A nanobody against a serralysin C-terminal domain from Arsenophonus

A phenylalanine, flanked by two others on neighboring strands, lay at the center of a site on the peptidase M10 serralysin C-terminal domain-containing protein from Arsenophonus. The binder was a nanobody, numbered here sequentially rather than by an antibody scheme. All structures and binding effects described are model predictions, not experimental findings.

Target sequence: MPDNSMRYGTDKNDDLYGSDSNDTLFGNNGDDKLSGGKGNDILFGGCGNDHLSGGSGDDKLFGGSGNDHLFGDSGNDNLYGDKGADRLTGGEGNDTFNYLSLDDSLSESPDTITDFEMGKDKIDISTLNIDPDDNFVAIQLVDHFTHRKNEMLFSYSEQENLTKLMLDHDGDGVGEFQINIIGKMNDITNIKLLM

Starting nanobody: QVQLQESGGGLVQAGGSLRLSCTASGRTFGLVIYGWFRQAPGKDREFVAAILWDGTPLDNAGSVKGRFTISRDNAKNTVYLQMNSLKPEDTAVYYCAASRGGYGLGPGDFDYWGQGTQVTVSS

This is the structural model for those sequences.
């Protein structure tokens, strides 16, 4: 059973390596380097500025807190930057960039997706809770903010060569949640927004 | 903000089975790991099993491998611990826990806790 492949770091900067089987790696505190290797691995960076490499296979990468670098490498990977300004690289395959909370990519410290592949990759915000009172919330895709709650837009900056996905949660005309995507997203229908 | 409610504890004879449930309510989005811990009298709280929010099992403690199975029903926002082949040494208060960050499977790595449910295994 792959459950004997658990690896734990310390409160210091650690280098953790998986095997060719399905492994689970916990970096804990410190600025860690985690490499899954072959197999379908699960990597948790923990606290600190971590570097996570899934390797081959279908991996799940959780950056944790801090400014992390996540590399899915090959296979169909699931990347969770979590808190902090993270850099997410899906690599080869059909990768999913997952956001489970508005705090995972705040506009003042947004994540950057470095290699989004149109037609292959997905950004999944379907689990976001935009209303903490657990009310049903409809996100409206707009071409400009209108000071209504829960409006989402995409904006491309030629100067920065970035597409910015922005969500105005509180309706003040300024996005609180932001994801940077390197490059120009010509067809936003390939960005899966499940709600 | 997040409430975890355990149920299913009780008295059972050795060799028997119980199924514990933990229903999460409140602001449960952003939770990554759910786990079960247990604490026997005079002992430290110990890890039993953990599962990811999407239902992928993470680990079972060596003392319960092959006997306990963790699972999750996303529609009911409920995590289960199926306990088979129970032994007197499984007697403990069982706690459900949840974490927003994946820092590890120790008690200090979990942000929210239930109040616990007693499991007593008679010989």
């Amino acid at each position: 059973m792959p459950d004997n492949s658990m690896r734990y770091g310390t409160d210091k900067n650690d280098d953790l390596y998986g095997s060719d089987s399905n492994d689970t790696l916990f970096g804990n505190n410190g600025d860690d380097k985690l490499s899954g290797g072959k197999g379908n691995d699960i990597l948790f960076g923990g606290c600190g500025n971590d570097h996570l490499s899934g390797g081959s296979g279908d991996d799940k990468l959780f950056g944790g807190s801090g400014n992390d670098h996540l590399f899915g490498d090959s296979g169909n990977d699931n990347l969770y930057g979590d808190k902090g300004a993270d850099r997410l690289t899906g690599g080869e395959g059909n990768d999913t960039f997952n956001y489970l909370s508005l705090d995972d990519s705040l506009s003042e410290s947004p994540d950057t997706i470095t290699d989004f592949e149109m037609g292959k990759d997905k950004i999944d915000i379907s689990t976001l809770n935009i209303d903490p009172d657990d009310n049903f919330v409809a996100i409206q895709l707009v071409d400009h903010f209108t000071h209504r709650k829960n409006e989402m837009l995409f904006s491309y900056s030629e100067q920065e060569n970035l597409t910015k996905l922005m969500l105005d949660h509180d309706g003040d005309g300024v996005g609180e949640f932001q994801i940077n995507i390197i490059g120009k997203m010509n067809d936003i229908t390939n960005i899966k927004l499940l709600m | 903000q997040v409430q975890l409610q355990e149920s299913g504890g009780g008295l059972v004879q050795a060799g028997g089975s119980l199924r514990l449930s933990c229903t999460a309510s409140g602001r449960t989005f952003g939770l990554v790991i759910y786990g079960w811990f247990r604490q026997a009298p005079g002992k430290d709280r110990e890890f039993v099993a953990a599962i990811l929010w999407d239902g992928t099992p993470l680990d079972n403690a060596g003392s319960v491998k092959g006997r306990f199975t963790i699972s999750r029903d996303n529609a009911k926002n409920t995590v289960y611990l199926q306990m088979n082949s129970l032994k007197p040494e499984d007697t403990a208060v069982y706690y459900c826990a949840a974490s927003r960050g994946g820092y590890g499977l120790g008690p200090g790595d979990f942000d929210y806790w239930g109040q616990g449910t007693q499991v007593t295994v008679s010989s």

That central residue was the target's F44, between F26 and F62. The nanobody covered this patch with V32 and I33 of CDR1, L52 and L58 of CDR2, and L105 of CDR3.

The first mutant was F29L/L105F. In CDR1, F29 had rested on the target's T127, L128 and N129, while L105 lay on its F26. Predicted binding was lower than for the starting design. The binder shifted, L29 met the target's I130, and F105 stayed on F26. The binder's G30 lost a backbone hydrogen bond to the target's L100, and W53 left the target's Y80. These losses may explain the decline, but neither change could be blamed alone.

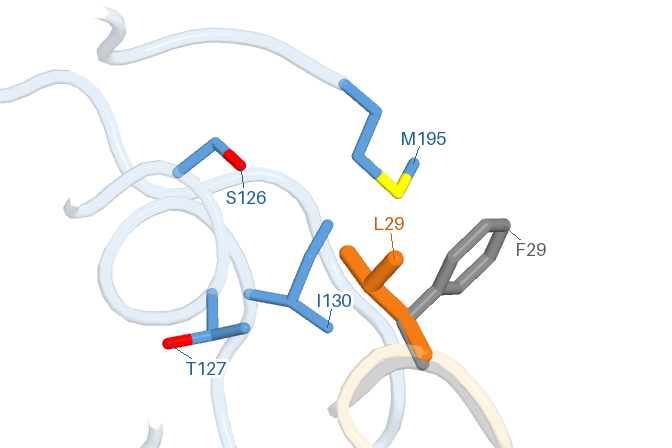
F29L near the target's T127 and I130, with the old binder laid onto the new pose, the old side chain gray, the new one orange and target residues blue. Dashes in these pictures mark polar contacts in a single prediction; some don't hold up in repeat predictions, and the text doesn't count them.

F29L/Y103F/L105P altered the same two positions and CDR3's Y103, which had lain against the target's G46 and C47. In the model, this made the binder less sticky. F103 moved to the target's G64 and S65, L29 touched T127 and I130, and P105 remained on F26. The pose again shifted and G30's hydrogen bond broke, a possible shared cause.

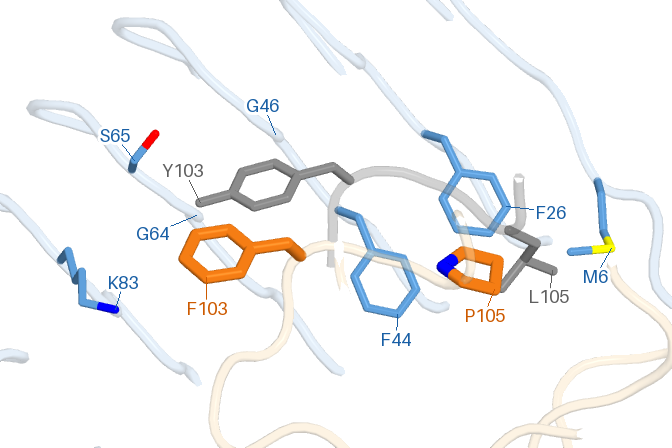
Y103F and L105P near the target's F26, F44, G64 and S65.

G104V replaced a CDR3 glycine that only grazed the target's F26. Relative to the starting design, it was predicted to disfavor complex formation strongly. No reliable binding arrangement emerged. A branched side chain may have crowded the loop or restricted its backbone.

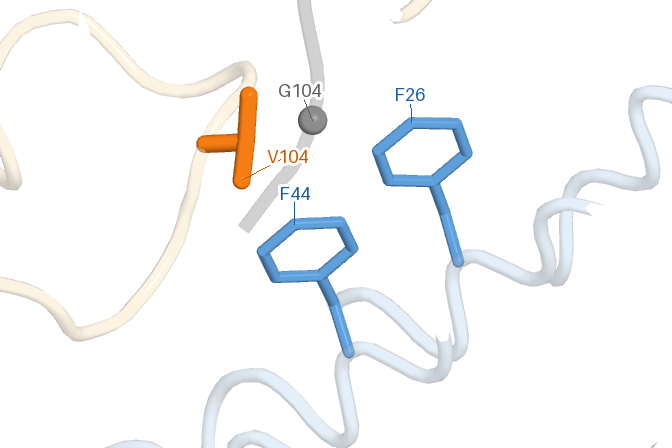
G104V beside the target's F26 and F44.

T56I removed a CDR2 hydroxyl that had hydrogen-bonded to the target's K60. The mutant was computed to underperform the starting design by far, and could not be placed with confidence. Isoleucine keeps threonine's branching but cannot accept that bond, so the hydroxyl probably mattered.

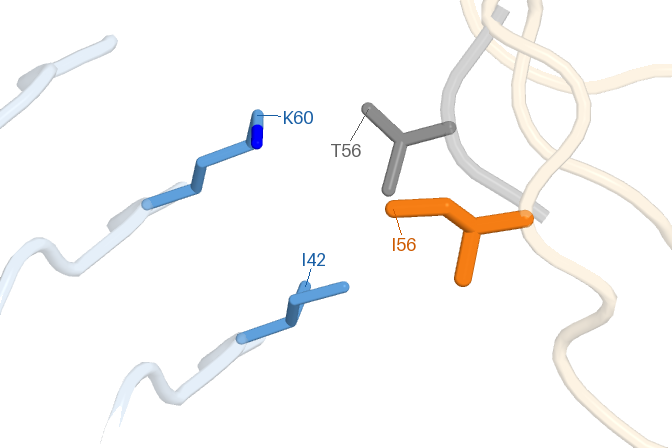
T56I beside the target's I42 and K60.

T56N/D59F/L105T changed that threonine, the D59 of CDR2 that rested on the target's M6, and the leucine on its F26. Modelled binding was much lower, with no dependable pose. Asparagine is polar but shaped differently from threonine, though any of the three changes might have been responsible.

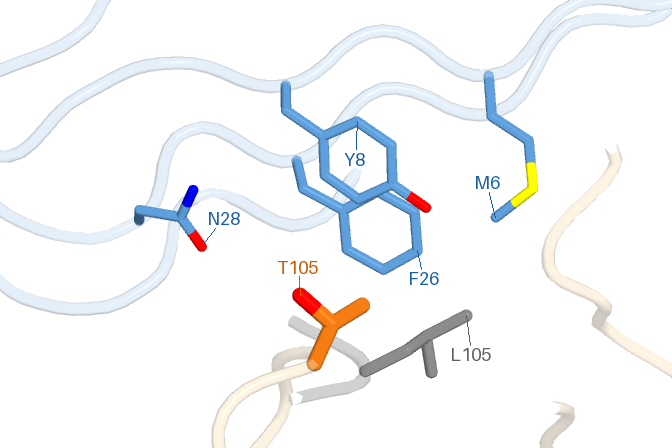
L105T near the target's M6, Y8, F26 and N28.

D59M changed only the aspartate next to the target's M6. It rendered the binder far less sticky in the prediction and left its placement uncertain. Two methionines might have been expected to suit each other, and the known contacts did not explain the result.

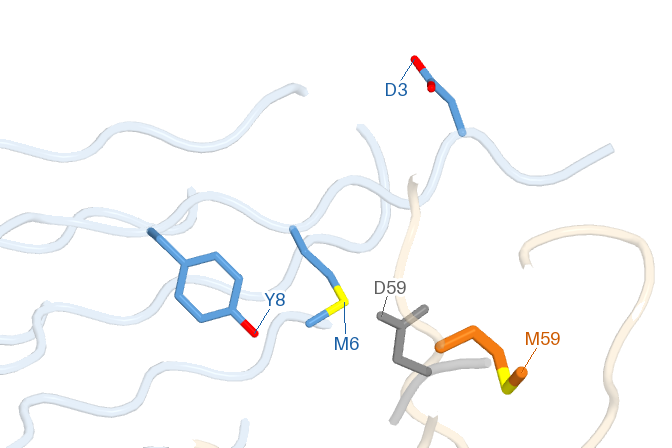
D59M near the target's D3, M6 and Y8.

G104S put a small polar side chain on the glycine bordering the target's F26. It seemed in the model to disfavor complex formation, though less severely than valine had. The pose was again unreliable, suggesting that even serine was too much here.

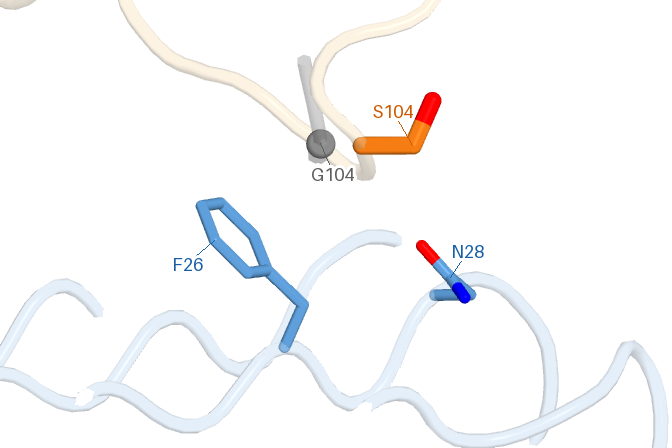
G104S beside the target's F26 and N28.

T56I/G108R combined loss of the hydrogen bond to the target's K60 with a change at a CDR3 glycine that had no lasting target contact. Its predicted performance fell far below that of the starting design, and no convincing complex formed. T56I alone had done the same, so little could be learned about the arginine.

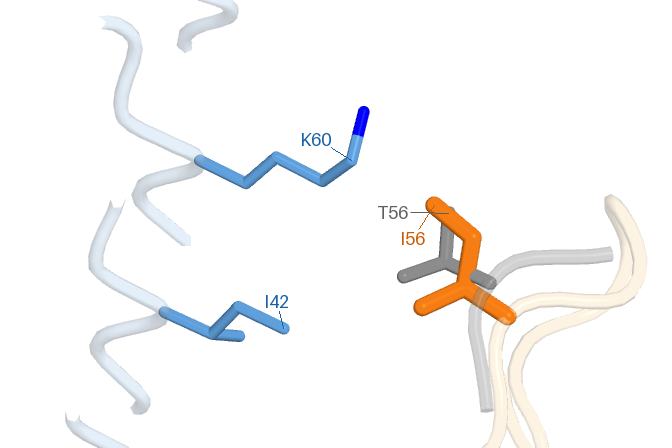
T56I, from the double mutant, near the target's I42 and K60.

R27T/D59E shortened a CDR1 arginine that lay on the target's P132 and lengthened the aspartate beside its M6. Computed binding was lower, and the pose was in doubt. Keeping the negative charge at position 59 was not enough in this pairing, although R27T may have caused the loss.

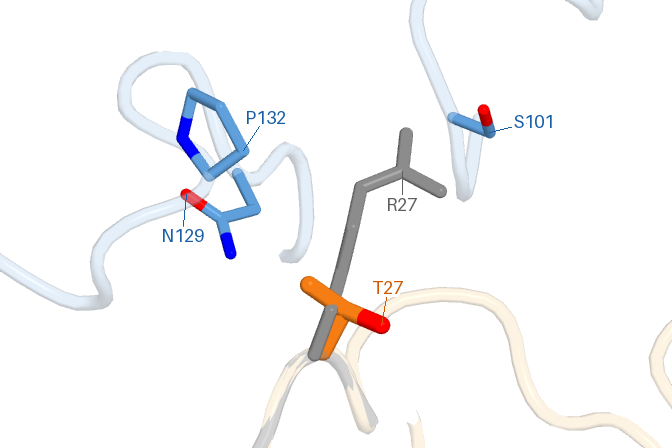
R27T laid onto the earlier design's pose, near the target's S101, N129 and P132.

G104P placed a rigid ring at the glycine skirting the target's F26. The binder was predicted to be much less sticky and found no secure placement. With valine, serine and proline all unfavorable, the loop probably needed glycine's small size or backbone freedom. The starting design remained the best so far.

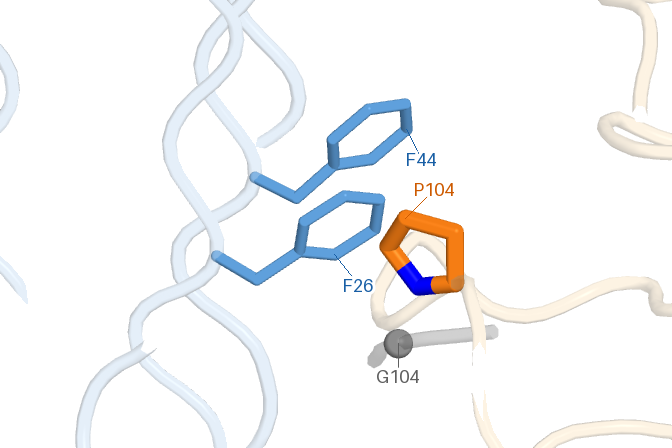
G104P laid onto the earlier design's pose, near the target's F26 and F44.

G26L added a side chain at a CDR1 position with no steady hold on the target. In the model it strongly favored complex formation, and the mutant became the best design so far. L26 itself made no consistent contact, but the binder's F29 traded the target's N129 for I130. Leucine may have steadied or repositioned CDR1, although the contacts hardly explained so large a gain.

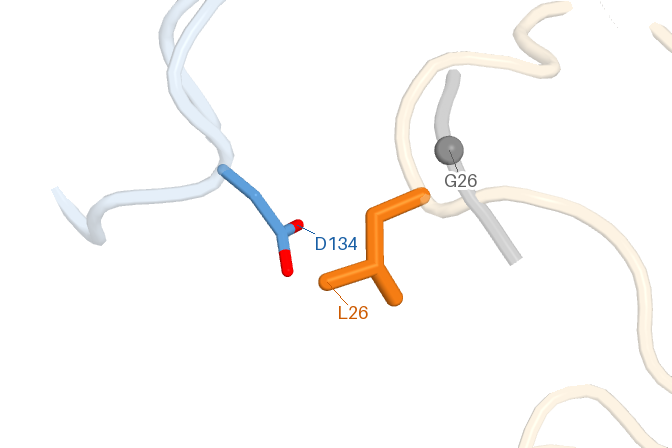
G26L near the target's D134.

L52I/G102D/Y103M was built on that design. L52 had covered the target's I42, F44 and F62, G102 had brushed F26 and F44, and Y103 had lain on G46 and C47. The mutant was predicted to outperform the best design so far, and all three changes were carried forward. I52 kept the same partners, D102 took over G46 and C47 and hydrogen-bonded to the backbone of the target's S65, and M103 moved onto the target's N28 and N29. The binder's I33 reached F26, while L58 and G104 gained backbone hydrogen bonds with the target's N4 and N28, respectively. A closer overall fit seemed likely, but no single change could be credited.

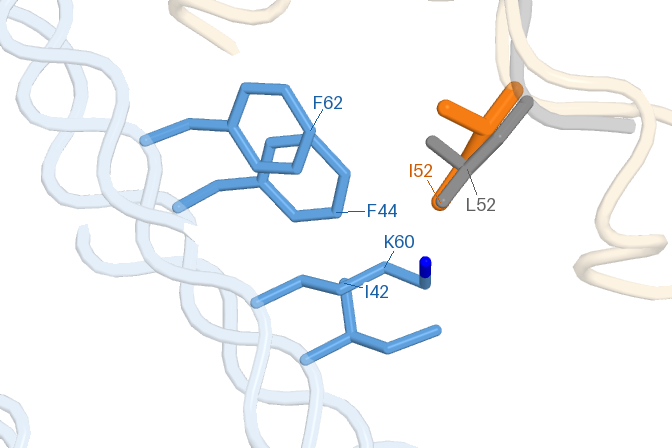
L52I among the target's I42, F44, K60 and F62.

L58A trimmed the CDR2 leucine that packed against the target's I42 and F44 and had a backbone hydrogen bond involving its N4. Predicted binding was far lower than for the best design so far. A58 only skimmed the target's M6 and T24. Alanine was presumably too short to cover this edge of the hydrophobic patch.

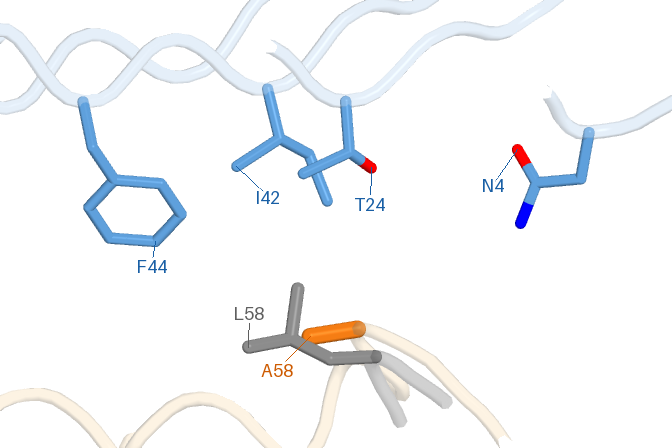
L58A near the target's N4, T24, I42 and F44.

F29K replaced a ring that by then touched the target's S101, T127, I130, D131 and P132. The modelled binder was about as sticky as before, and the change was not kept. K29 made only a glancing contact with S101, and the backbone hydrogen bonds of the binder's G30 and L58 disappeared. The ring's broad contact apparently added little in this design, and G30's bond looked less important than the early mutants had suggested.

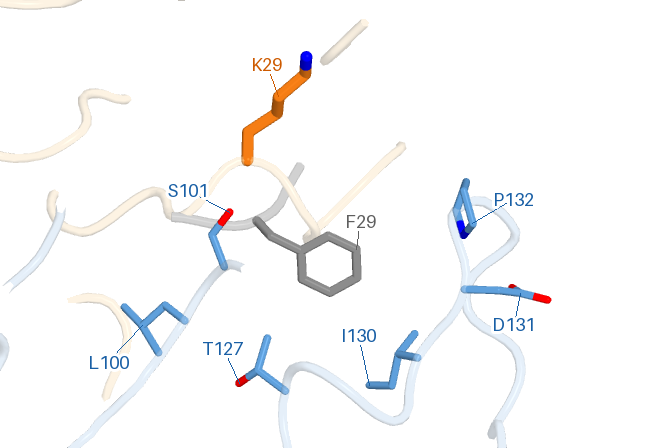
F29K near the target's S101, T127, I130 and P132.

F29L/D102G changed the same ring and removed the aspartate that engaged the target's G46, C47 and S65. Relative to the best design so far, it was predicted to favor complex formation, and it took that design's place. L29 and G102 touched the target only lightly, while M103 added G46 and C47 to its partners. The G30 and L58 backbone bonds were lost, as was L58's contact with the target's I42. Glycine may have made room for the methionine, although the two changes were not tested separately.

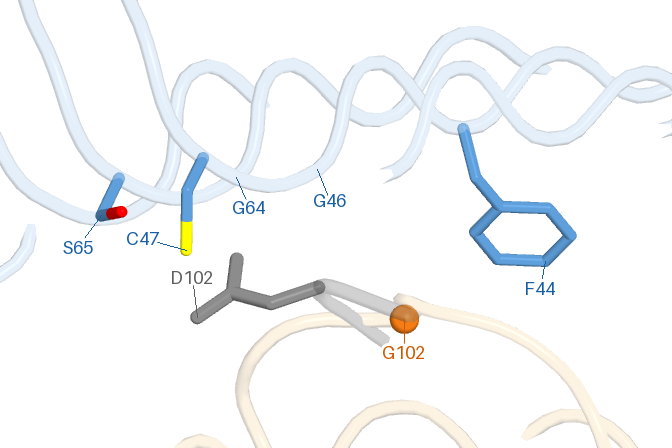
D102G near the target's F44, G46, C47 and S65.

L29K/G101S altered two binder residues in faint contact, L29 with the target's S101 and G101 with its G46 and G64. The mutant was computed to perform like the best design so far and was not adopted. Both new side chains stayed at the margins, which probably explained the tolerance.

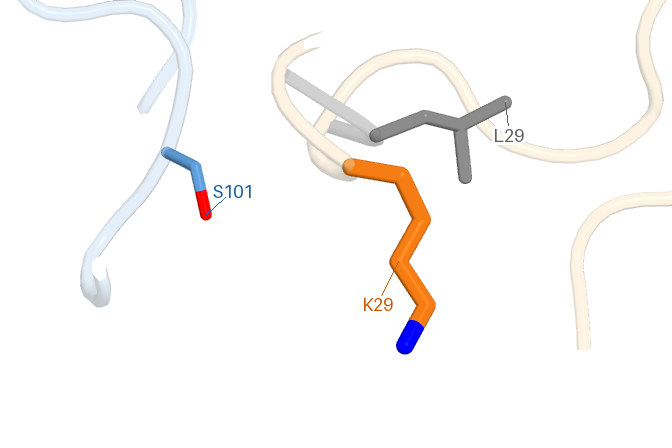
L29K beside the target's S101.

R100L/G102S/L105G made three changes in CDR3. R100 had formed salt bridges with the target's D103 and D104 while lying against the like-charged K83. G102 had grazed the target's F26, F44 and G46, and L105 had rested on F26. Predicted binding was much lower. The pose shifted, L100 of the binder lost hold of the target, and G105 barely reached F26. S102 met the target's S65 and K83, M103 left N28 and N29, and the framework's K65 lost its salt bridge to the target's D3. Removing charge pairing and hydrophobic cover together was a plausible cause, though their shares were unknown.

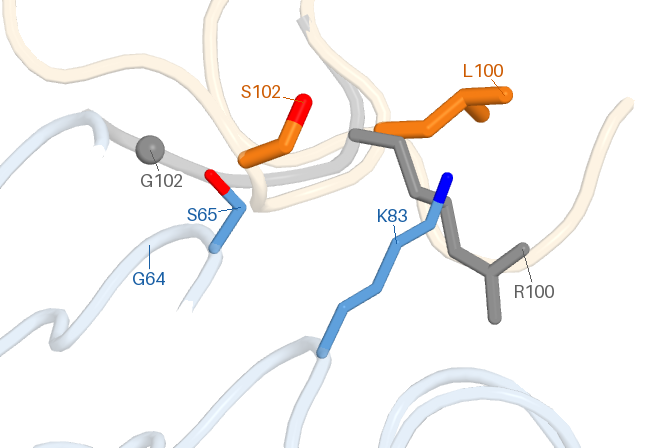
G102S and R100L near the target's G64, S65 and K83, with the old binder laid onto the new pose.

The best design overall was G26L/F29L/L52I/Y103M. It was predicted to bind far better than the start, with a confidently modelled interface in which L26 now rested on the target's D134.

Final nanobody: QVQLQESGGGLVQAGGSLRLSCTASLRTLGLVIYGWFRQAPGKDREFVAAIIWDGTPLDNAGSVKGRFTISRDNAKNTVYLQMNSLKPEDTAVYYCAASRGGMGLGPGDFDYWGQGTQVTVSS

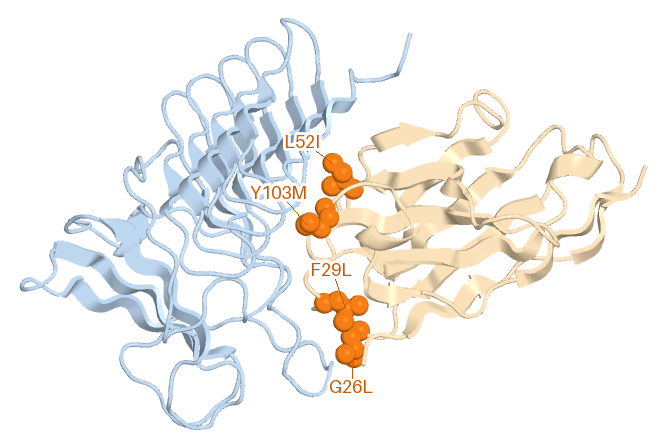
The final complex, with the target pale blue, the binder pale orange and side chains that differ from the start as orange spheres.

The predictions favored aliphatic cover for the target's F26, I42, F44 and F62, supplied by binder V32, I33, I52, L58 and L105. Around this core, binder W53 met the target's Y80 and L100, and flexible M103 spanned its N28, N29, G46 and C47. Binder D54 paired with the target's K60, R100 with its D103 and D104, and K65 with its D3. Of these positions, only 58 was changed alone, and it needed more bulk than alanine.

The predictions also favored leucine at binder position 26, glycine at 104, threonine at 56 and aspartate at 59, despite that aspartate's nearness to the target's D3. Position 29 tolerated leucine or lysine in the later designs. The changes to avoid were adding a side chain at 104, putting hydrophobic residues at 56 or 59, shortening L58, and stripping CDR3 of R100 and L105 together.